Interviewer: We start with a nanobody against an SMI1/KNR4 family protein from Bacillaceae, both numbered sequentially along the chain.

Target: MIHNGQRDEYIAVIENYTLLSLEEILYTWQTLKELLDGGEFEDFSEIEPIGPVKKEFWWNPRWISIATNGGGDDICIDLDPDEGGKIGKIITFWHDWEQREVIADSLEEWITATISHTDH

Starting nanobody: QVQLVESGGGVVQPGRSLRLSCAASGSILSIYSTGWYRQAPGKQRELVASISLRSGKINYADSVKGRFTISRDNSKNTMYLQMNSLKPEDTAVYYCYARPPLGLVIRYGVPFRYWGQGTQVTVSS

In silico complex, binder last:
């Protein structure tokens, strides 16, 4: 059930990503929202989605960052999918790259798959 | 702290070329996304060219595509804008910028973009 001394490290580090606390999730969202409202993304290239991710946003306020690599590349919950996409699916967000890729259909699926890969 | 210093502006005739340089403090071009904006009299600042660090993707404004070339030399920590076939509508103050990884903006509150002082380019007969 619980891994010994590696439980906190295992939970906090998923494929080079650290899970965000609730406070960090809010702070990240607020910072990104401020940048969006200030027009800071207006001159960015159109994103290149892999899966049903809406193309008109460099960052969409309905993408909720839940993990980060520390450089501003995040794993997000997508609450505003493109046609055919599942609400709450998990996507990549790159601060300096146009790719947005669906990597799981839900948070639960993503966590479960990640735990399976690191549980060896 | 990041400092950017542009050079290479001047007055040229239509059809001629200029090369702008942007020297950066430290080795930031290996970790920051970079590019050029310009601001013509009475207009808002507009993107001219950018280089994405991760993808290496280079983007140009439609108005300069095929005439301008952005590049950088990380060993000299310097970025360049080669401007060929200059037109009067290219007259503007040109600013280089550097954009830190977003994580630094979020965690340490650094600016989303650092700007140079600008260099004037005037294209007229």
């Amino acid at each position: 059930m619980i891994h010994n001394g590696q439980r906190d490290e295992y939970i906090a580090v998923i494929e080079n990503y650290t899970l965000l606390s609730l406070e960090e999730i809010l702070y990240t969202w607020q910072t990104l929202k401020e940048l969006l409202d200030g027009g800071e993304f207006e001159d960015f290239s159109e994103i290149e989605p892999i899966g049903p991710v809406k193309k008109e946003f460099w960052w969409n306020p309905r993408w909720i960052s839940i993990a980060t690599n520390g450089g501003g590349d995040d794993i997000c919950i997508d609450l505003d999918p493109d046609e055919g996409g599942k609400i709450g699916k998990i996507i990549t967000f790159w601060h300096d790259w146009e790719q947005r890729e669906v990597i799981a259909d839900s948070l639960e699926e993503w966590i479960t798959a990640t735990i399976s890969h690191t549980d060896h | 702290q990041v400092q950017l210093v542009e050079s290479g502006g001047g007055v040229v005739q239509p059809g001629r070329s200029l090369r702008l340089s942007c020297a950066a403090s430290g080795s930031i071009l290996s970790i920051y996304s970079t590019g050029w904006y310009r601001q013509a009299p009475g207009k808002q600042r507009e993107l001219v060219a950018s280089i994405s660090l991760r993808s290496g993707k280079i983007n140009y404004a439609d108005s300069v595509k095929g005439r301008f070339t952005i590049s950088r030399d990380n060993s000299k920590n310097t970025m360049y804008l080669q401007m060929n076939s200059l037109k009067p509508e290219d007259t503007a103050v040109y600013y280089c910028y550097a954009r830190p990884p977003l994580g630094l903006v979020i965690r340490y509150g650094v600016p989303f973009r650092y700007w140079g002082q600008g260099t004037q380019v005037t294209v007229s007969s």

How does it sit?

Designer: Its CDR3 lays Leu102, Ile106 and Phe112 against the target's helices and neighbouring residues, including Phe44, Phe93 and His95. In CDR2, Arg54 and Lys57 form salt bridges with the target's Asp73, Asp96 and Glu48, while framework Tyr37 hydrogen-bonds to the target's Asp43. Every structure and outcome here is computed, not measured.

Interviewer: Do the nanobody edits Arg54→Gly, Leu102→Ile and Ile106→Leu together enhance binding?

Designer: No, predicted binding falls sharply, and no reliable pose emerges. Glycine cannot make Arg54's salt bridges, and the other edits reshape side chains resting on the target's Leu32 and Tyr27. Their separate effects are unclear.

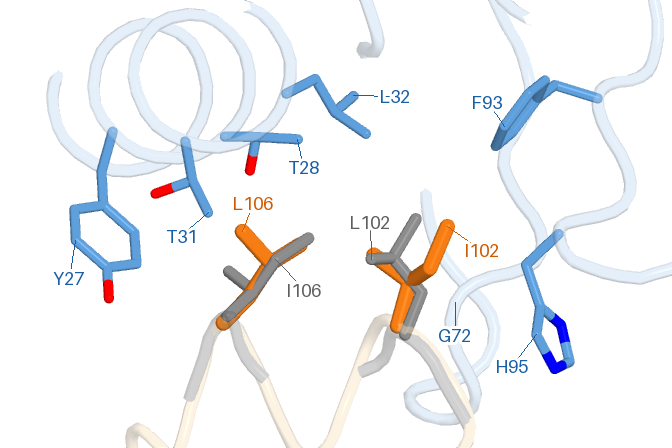
Leu102→Ile and Ile106→Leu near the target's Tyr27, Leu32 and Phe93, with old side chains gray, new ones orange and target residues blue. The close-ups each come from a single predicted structure, whose polar contacts are dashed; a bond that most other predictions lack is treated as absent in the text.

Interviewer: Is Lys57→Arg with Leu102→Ile a gain or a loss?

Designer: A large predicted loss. Arg57 adds a salt bridge to the target's Glu98, but Ile102 trades the target's Phe93 for Phe41 and loses a backbone hydrogen bond to Gly71. Isoleucine branches closer to the backbone than leucine and may fit less well.

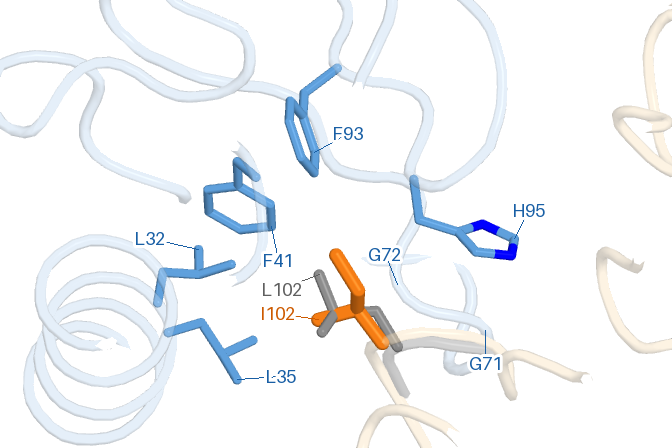
Leu102→Ile beside the target's Leu32, Phe41, Phe93 and His95.

Interviewer: What do Ser33→Asn and Pro100→Leu do to binding?

Designer: They strengthen it in the prediction, and this becomes the baseline. In CDR1, Ser33 only grazed the target's Asp96, whereas Asn33 hydrogen-bonds to Asp43's side chain and backbone and rests against Phe44. The binder's Tyr37 switches to the target's Glu42, and Arg54 releases Asp73. Leu100 makes no lasting contact, so the new amide is the likelier contributor, though neither edit appears alone.

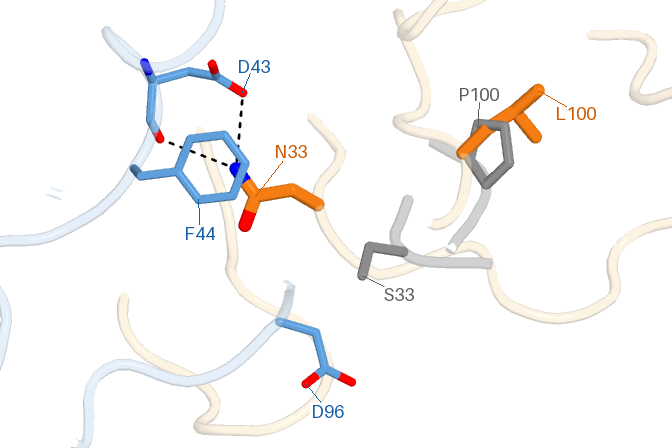
Ser33→Asn and Pro100→Leu with the target's Asp43, Phe44 and Asp96.

Interviewer: Is Arg54→Gly with Gly103→Asn worth pursuing?

Designer: No, it is predicted to bind worse. Gly54 gives up arginine's hold on the target's Asp96 and Trp97. Asn103 touches the target's Gly71 and Gly72 but lacks glycine's backbone hydrogen bond to Gly71, and the binder's Asn33 loses part of its grip.

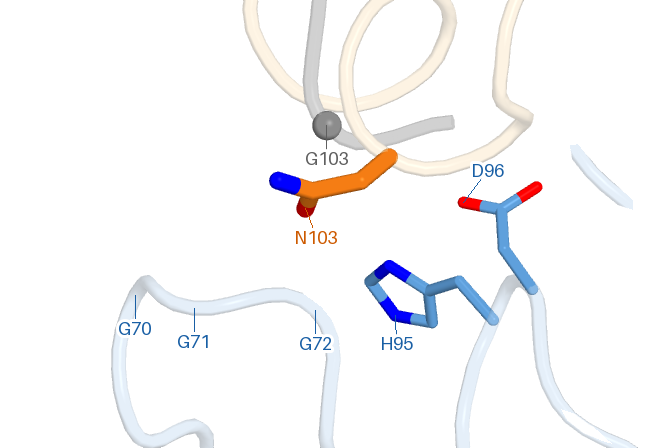
Gly103→Asn against the target's Gly70, Gly71 and Gly72.

Interviewer: Is the variant with Tyr32→Glu and Arg113→Asn a stronger binder?

Designer: No, the model makes it far weaker. The binder's Tyr32 lay on the target's Phe44, His95 and Asp96. Glutamate hydrogen-bonds to His95 but brings a negative charge close to Asp96, probably repelling it. Asn113 reduces a salt bridge with the target's Glu40 to a hydrogen bond.

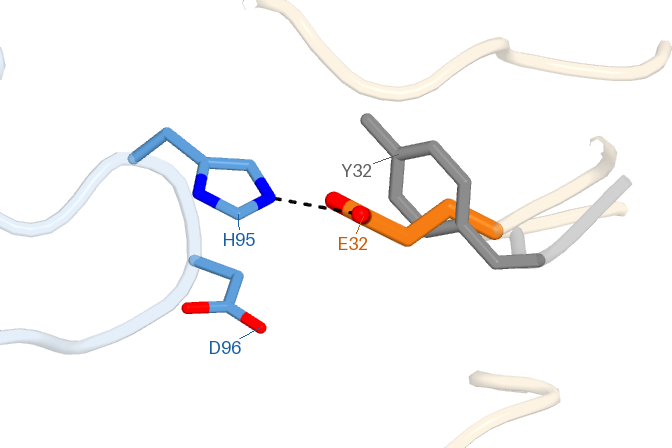
Tyr32→Glu near the target's His95 and Asp96, with the old binder laid onto the new pose.

Interviewer: Do Gly103→Ser, Val105→Ile and Ile106→Leu enhance binding?

Designer: No, expected binding drops steeply, with no dependable pose. Before, Gly103 bonded to the target's Gly71, Val105 brushed Thr31, and Ile106 lay on Tyr27 and Thr31. A side chain at 103 may disturb that close backbone approach, but this variant cannot single it out.

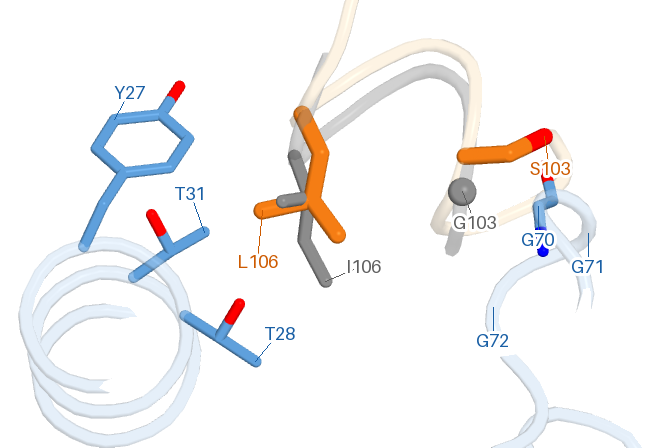
Ile106→Leu and Gly103→Ser near the target's Tyr27, Thr31 and Gly71.

Interviewer: Gain or loss for Tyr32→Arg, Ser55→Leu and Gly103→Leu?

Designer: A predicted loss. Arg32 forms a salt bridge with the target's Asp96 but leaves Phe44 and His95. Leu55 exchanges a hydrogen bond to the target's Glu98 for contact with Trp97. Leu103 touches the target's glycine loop without the backbone bond, so these new contacts seem poor replacements.

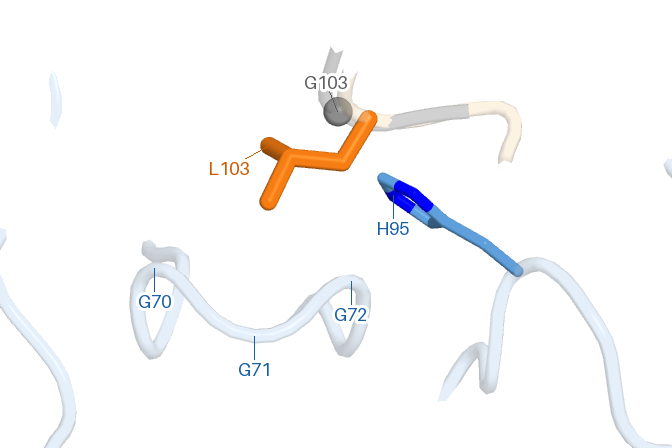
Gly103→Leu beside the target's Gly70, Gly71 and Gly72.

Interviewer: What do Asn59→Arg, Leu102→Thr and Val105→Asn do?

Designer: They greatly weaken predicted binding and leave the pose uncertain. Asn59 had hydrogen-bonded to the target's Ser45, while Val105 contributed little contact. Threonine is smaller and more polar than leucine, and probably a poor match for the target's Leu32 and Phe93.

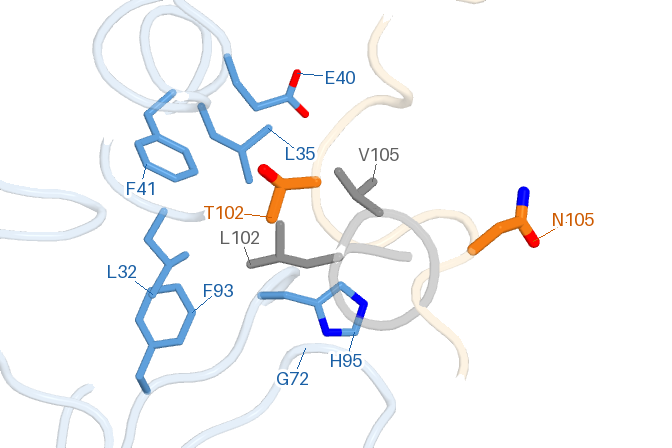
Leu102→Thr and Val105→Asn near the target's Leu32, Leu35, Phe93 and His95.

Interviewer: Is Tyr97→Arg with Ile106→Val worth pursuing?

Designer: No, it is expected to bind much worse. The binder's Tyr97 hydrogen-bonded to and rested on the target's Asp43; arginine forms a salt bridge there instead. Val106 keeps isoleucine's partners. The binder's Asn33 loses its bond to Asp43's backbone, but other bonds return, so the contacts hardly explain so large a drop.

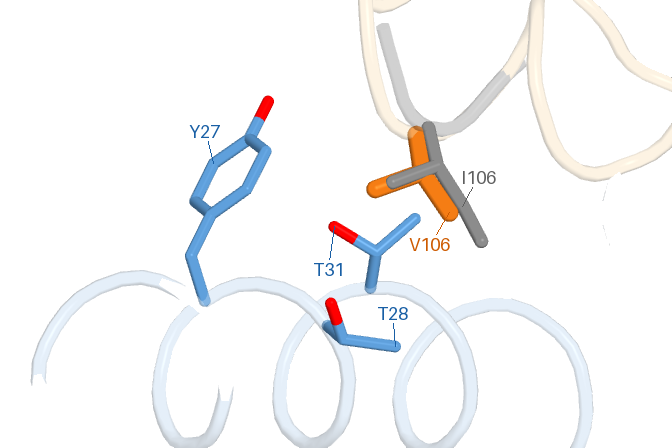
Ile106→Val with the target's Tyr27, Thr28 and Thr31.

Interviewer: Do Arg54→Ile and Leu102→His make a stronger binder?

Designer: No, a far weaker one by prediction, without a trustworthy pose. Isoleucine cannot pair with the target's Asp96 as arginine did, and histidine offers a polar ring where leucine met the target's Leu32 and Phe93. Either could matter.

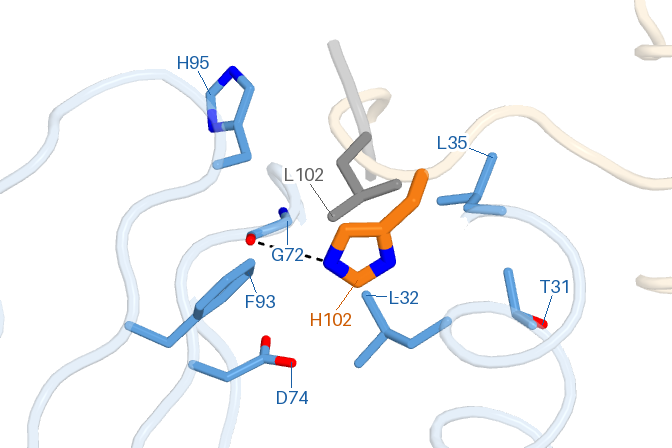
Leu102→His near the target's Leu32, Phe93 and His95.

Interviewer: Do Tyr32→Gln, Arg54→Tyr and Ile106→Leu enhance binding?

Designer: Yes, predicted binding improves, and this is the new baseline. Gln32 stays on the target's Phe44 and Asp96 and adds a hydrogen bond to His95's backbone. Tyr54 still covers the target's Asp96 and Trp97, suggesting the salt bridge is dispensable. Leu106 keeps the backbone bond to the target's Tyr27 while resting on Thr28 and Thr31, and the binder's Arg113 gains a salt bridge to Glu42. The credit belongs to the set.

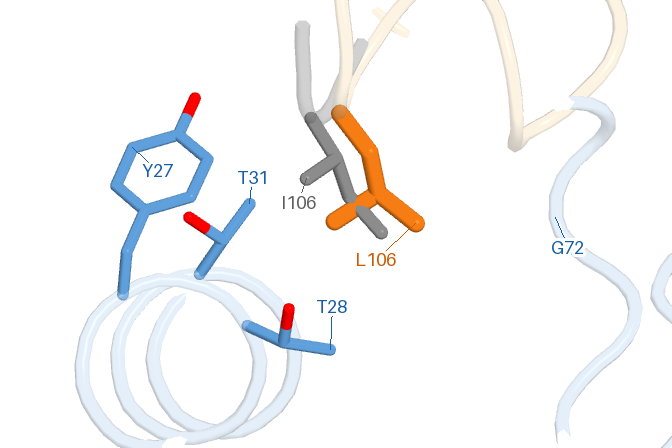
Ile106→Leu against the target's Tyr27, Thr28 and Thr31.

Interviewer: Are Tyr97→Pro, Leu102→Pro and Gly103→Arg a gain or a loss?

Designer: A heavy computed loss, with no credible pose. The edits replace residues that held the target's Asp43, Phe93 and Gly71. Two prolines and the loss of a flexible glycine could well distort CDR3.

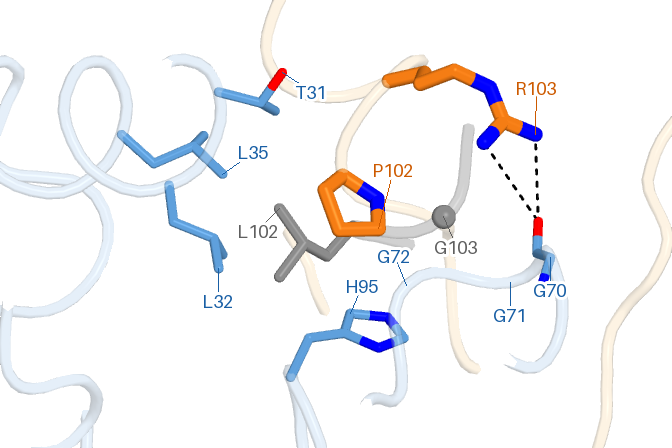
Leu102→Pro and Gly103→Arg near the target's Leu32, Gly71 and His95.

Interviewer: What do Asn33→Met, Tyr54→Arg and Leu102→Val do?

Designer: They weaken modelled binding severely, and the pose is unresolved. Methionine lacks the amide that bonded to the target's Asp43, and valine may be too short for the site by Phe93. Arg54 served in earlier baselines, so it is less suspect.

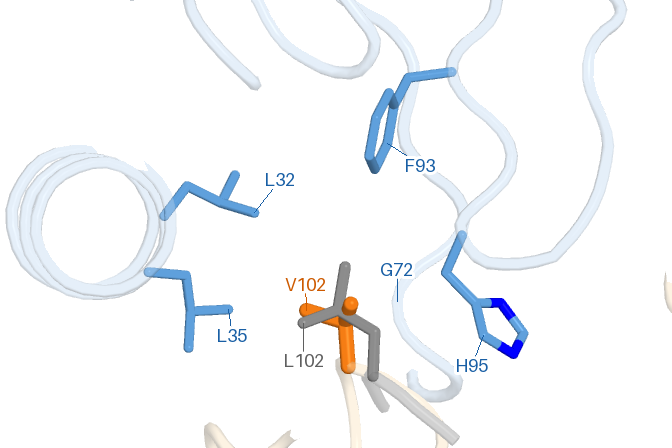
Leu102→Val near the target's Leu32, Phe93 and His95.

Interviewer: Is the Tyr54→Glu, Asn59→Tyr and Arg99→Leu variant worth pursuing?

Designer: No, it is predicted to bind far worse and has no settled pose. Leucine cannot replace Arg99's salt bridges to the target's Glu40 and Asp43. Glu54 would bring a like charge toward the target's Asp96, and Tyr59 puts a bulky ring where asparagine bonded to Ser45.

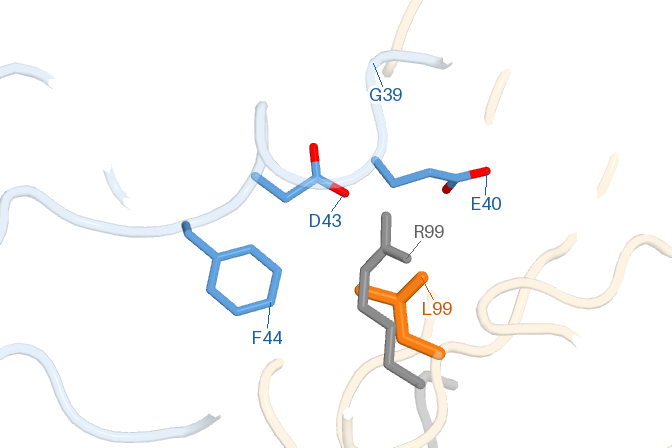
Arg99→Leu beside the target's Glu40, Asp43 and Phe44.

Interviewer: Do Gln32→Tyr, Ser55→Thr and Leu106→Ile give a stronger binder?

Designer: No, a weaker one in the model. Tyr32 lacks glutamine's bond to the target's His95 backbone, Thr55 loses serine's bond to Glu98, and Ile106 loses the backbone bond to Tyr27. The pose shifts, and the binder's Asn33 slips from the target's Phe44 and Asp43 backbone.

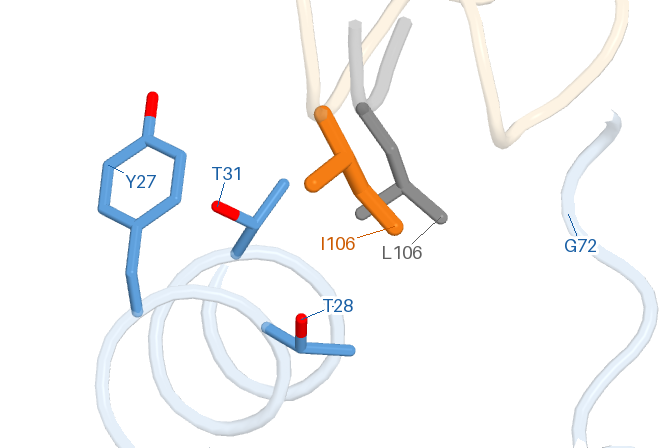
Leu106→Ile with the target's Tyr27, Thr28 and Thr31.

Interviewer: Do Asn33→Arg, Asn59→Phe and Leu102→Asp enhance binding?

Designer: No, predicted binding is greatly reduced, and no pose is convincing. The two asparagines had bonded to the target's Asp43 and Ser45. Aspartate would also put a charge against the target's Leu32 and Phe93, which is usually costly.

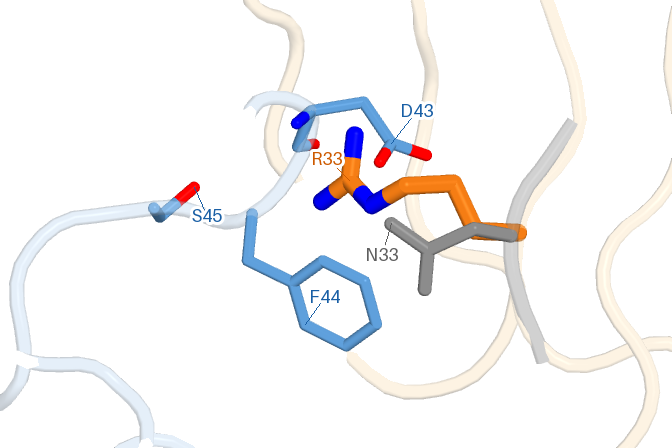
Asn33→Arg near the target's Asp43, Phe44 and Ser45, with the variant laid onto the earlier design's pose.

Interviewer: Gain or loss for Tyr54→Glu with Leu102→Tyr?

Designer: A large expected loss, with the placement in doubt. Glutamate removes the ring from the target's Trp97 and may repel Asp96. Tyrosine may be too bulky for leucine's place among the target's Leu32, Phe93 and His95.

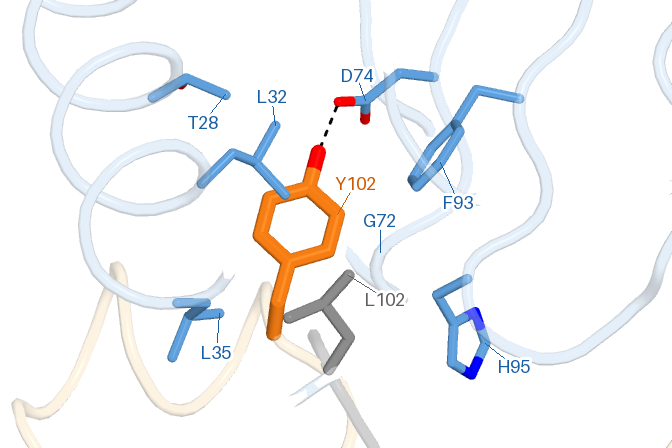
Leu102→Tyr near the target's Leu32, Phe93 and His95.

Interviewer: What do Asn33→Ser, Thr34→Val and Leu106→Ile do?

Designer: They weaken predicted binding substantially. Ser33 lets go of the target's Asp43 and Phe44, and the binder's Gln32 loses Phe44 and its His95 backbone bond. Position 34 has no lasting contact either way, and Ile106 trades contact with the target's Thr28 for Tyr27. This supports a role for Asn33 without isolating it.

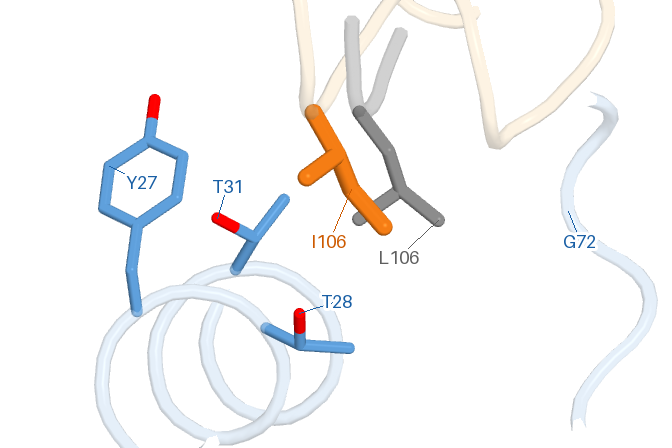
Leu106→Ile beside the target's Tyr27, Thr28 and Thr31.

Interviewer: Which design is best overall?

Designer: The baseline carrying Tyr32→Gln, Ser33→Asn, Arg54→Tyr, Pro100→Leu and Ile106→Leu. It is predicted to bind far better than the start, with a confidently modelled interface.

Final nanobody: QVQLVESGGGVVQPGRSLRLSCAASGSILSIQNTGWYRQAPGKQRELVASISLYSGKINYADSVKGRFTISRDNSKNTMYLQMNSLKPEDTAVYYCYARLPLGLVLRYGVPFRYWGQGTQVTVSS

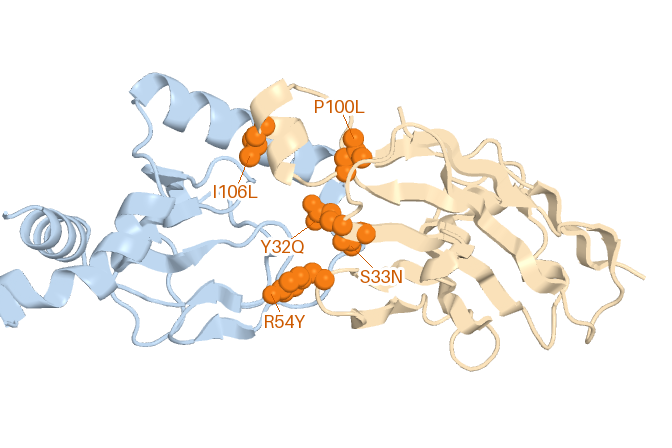
The whole final complex, with the target pale blue, the binder pale orange and side chains that differ from the start as orange spheres.

Interviewer: So what does this target want from a binder?

Designer: The predictions favor a hydrophobic CDR3 patch alongside precise polar contacts. The binder's Leu102 sits on the target's Leu32, Phe93 and His95, Leu106 on Thr28 and Thr31, and Phe112 on Leu35, Phe41 and Phe44. Gly103 meets the target's Gly71 backbone to backbone. Every variant replacing Leu102 or Gly103 fares worse, though always with other edits present.

They also favor neutral amides at binder positions 32 and 33, bonding to the backbone of the target's His95 and Asp43, and a long or aromatic side chain at 54 over the target's Asp96 and Trp97. The binder's Tyr37, Tyr97, Arg99 and Arg113 hold the target's acidic stretch from Glu40 to Asp43, while Ser55, Lys57 and Asn59 meet its Glu98, Glu48 and Ser45.

They argue against acidic residues near the target's Asp96, against loosening the binder's Asn33, and against counting on extra salt bridges, since several variants gain one and still have weaker predicted binding.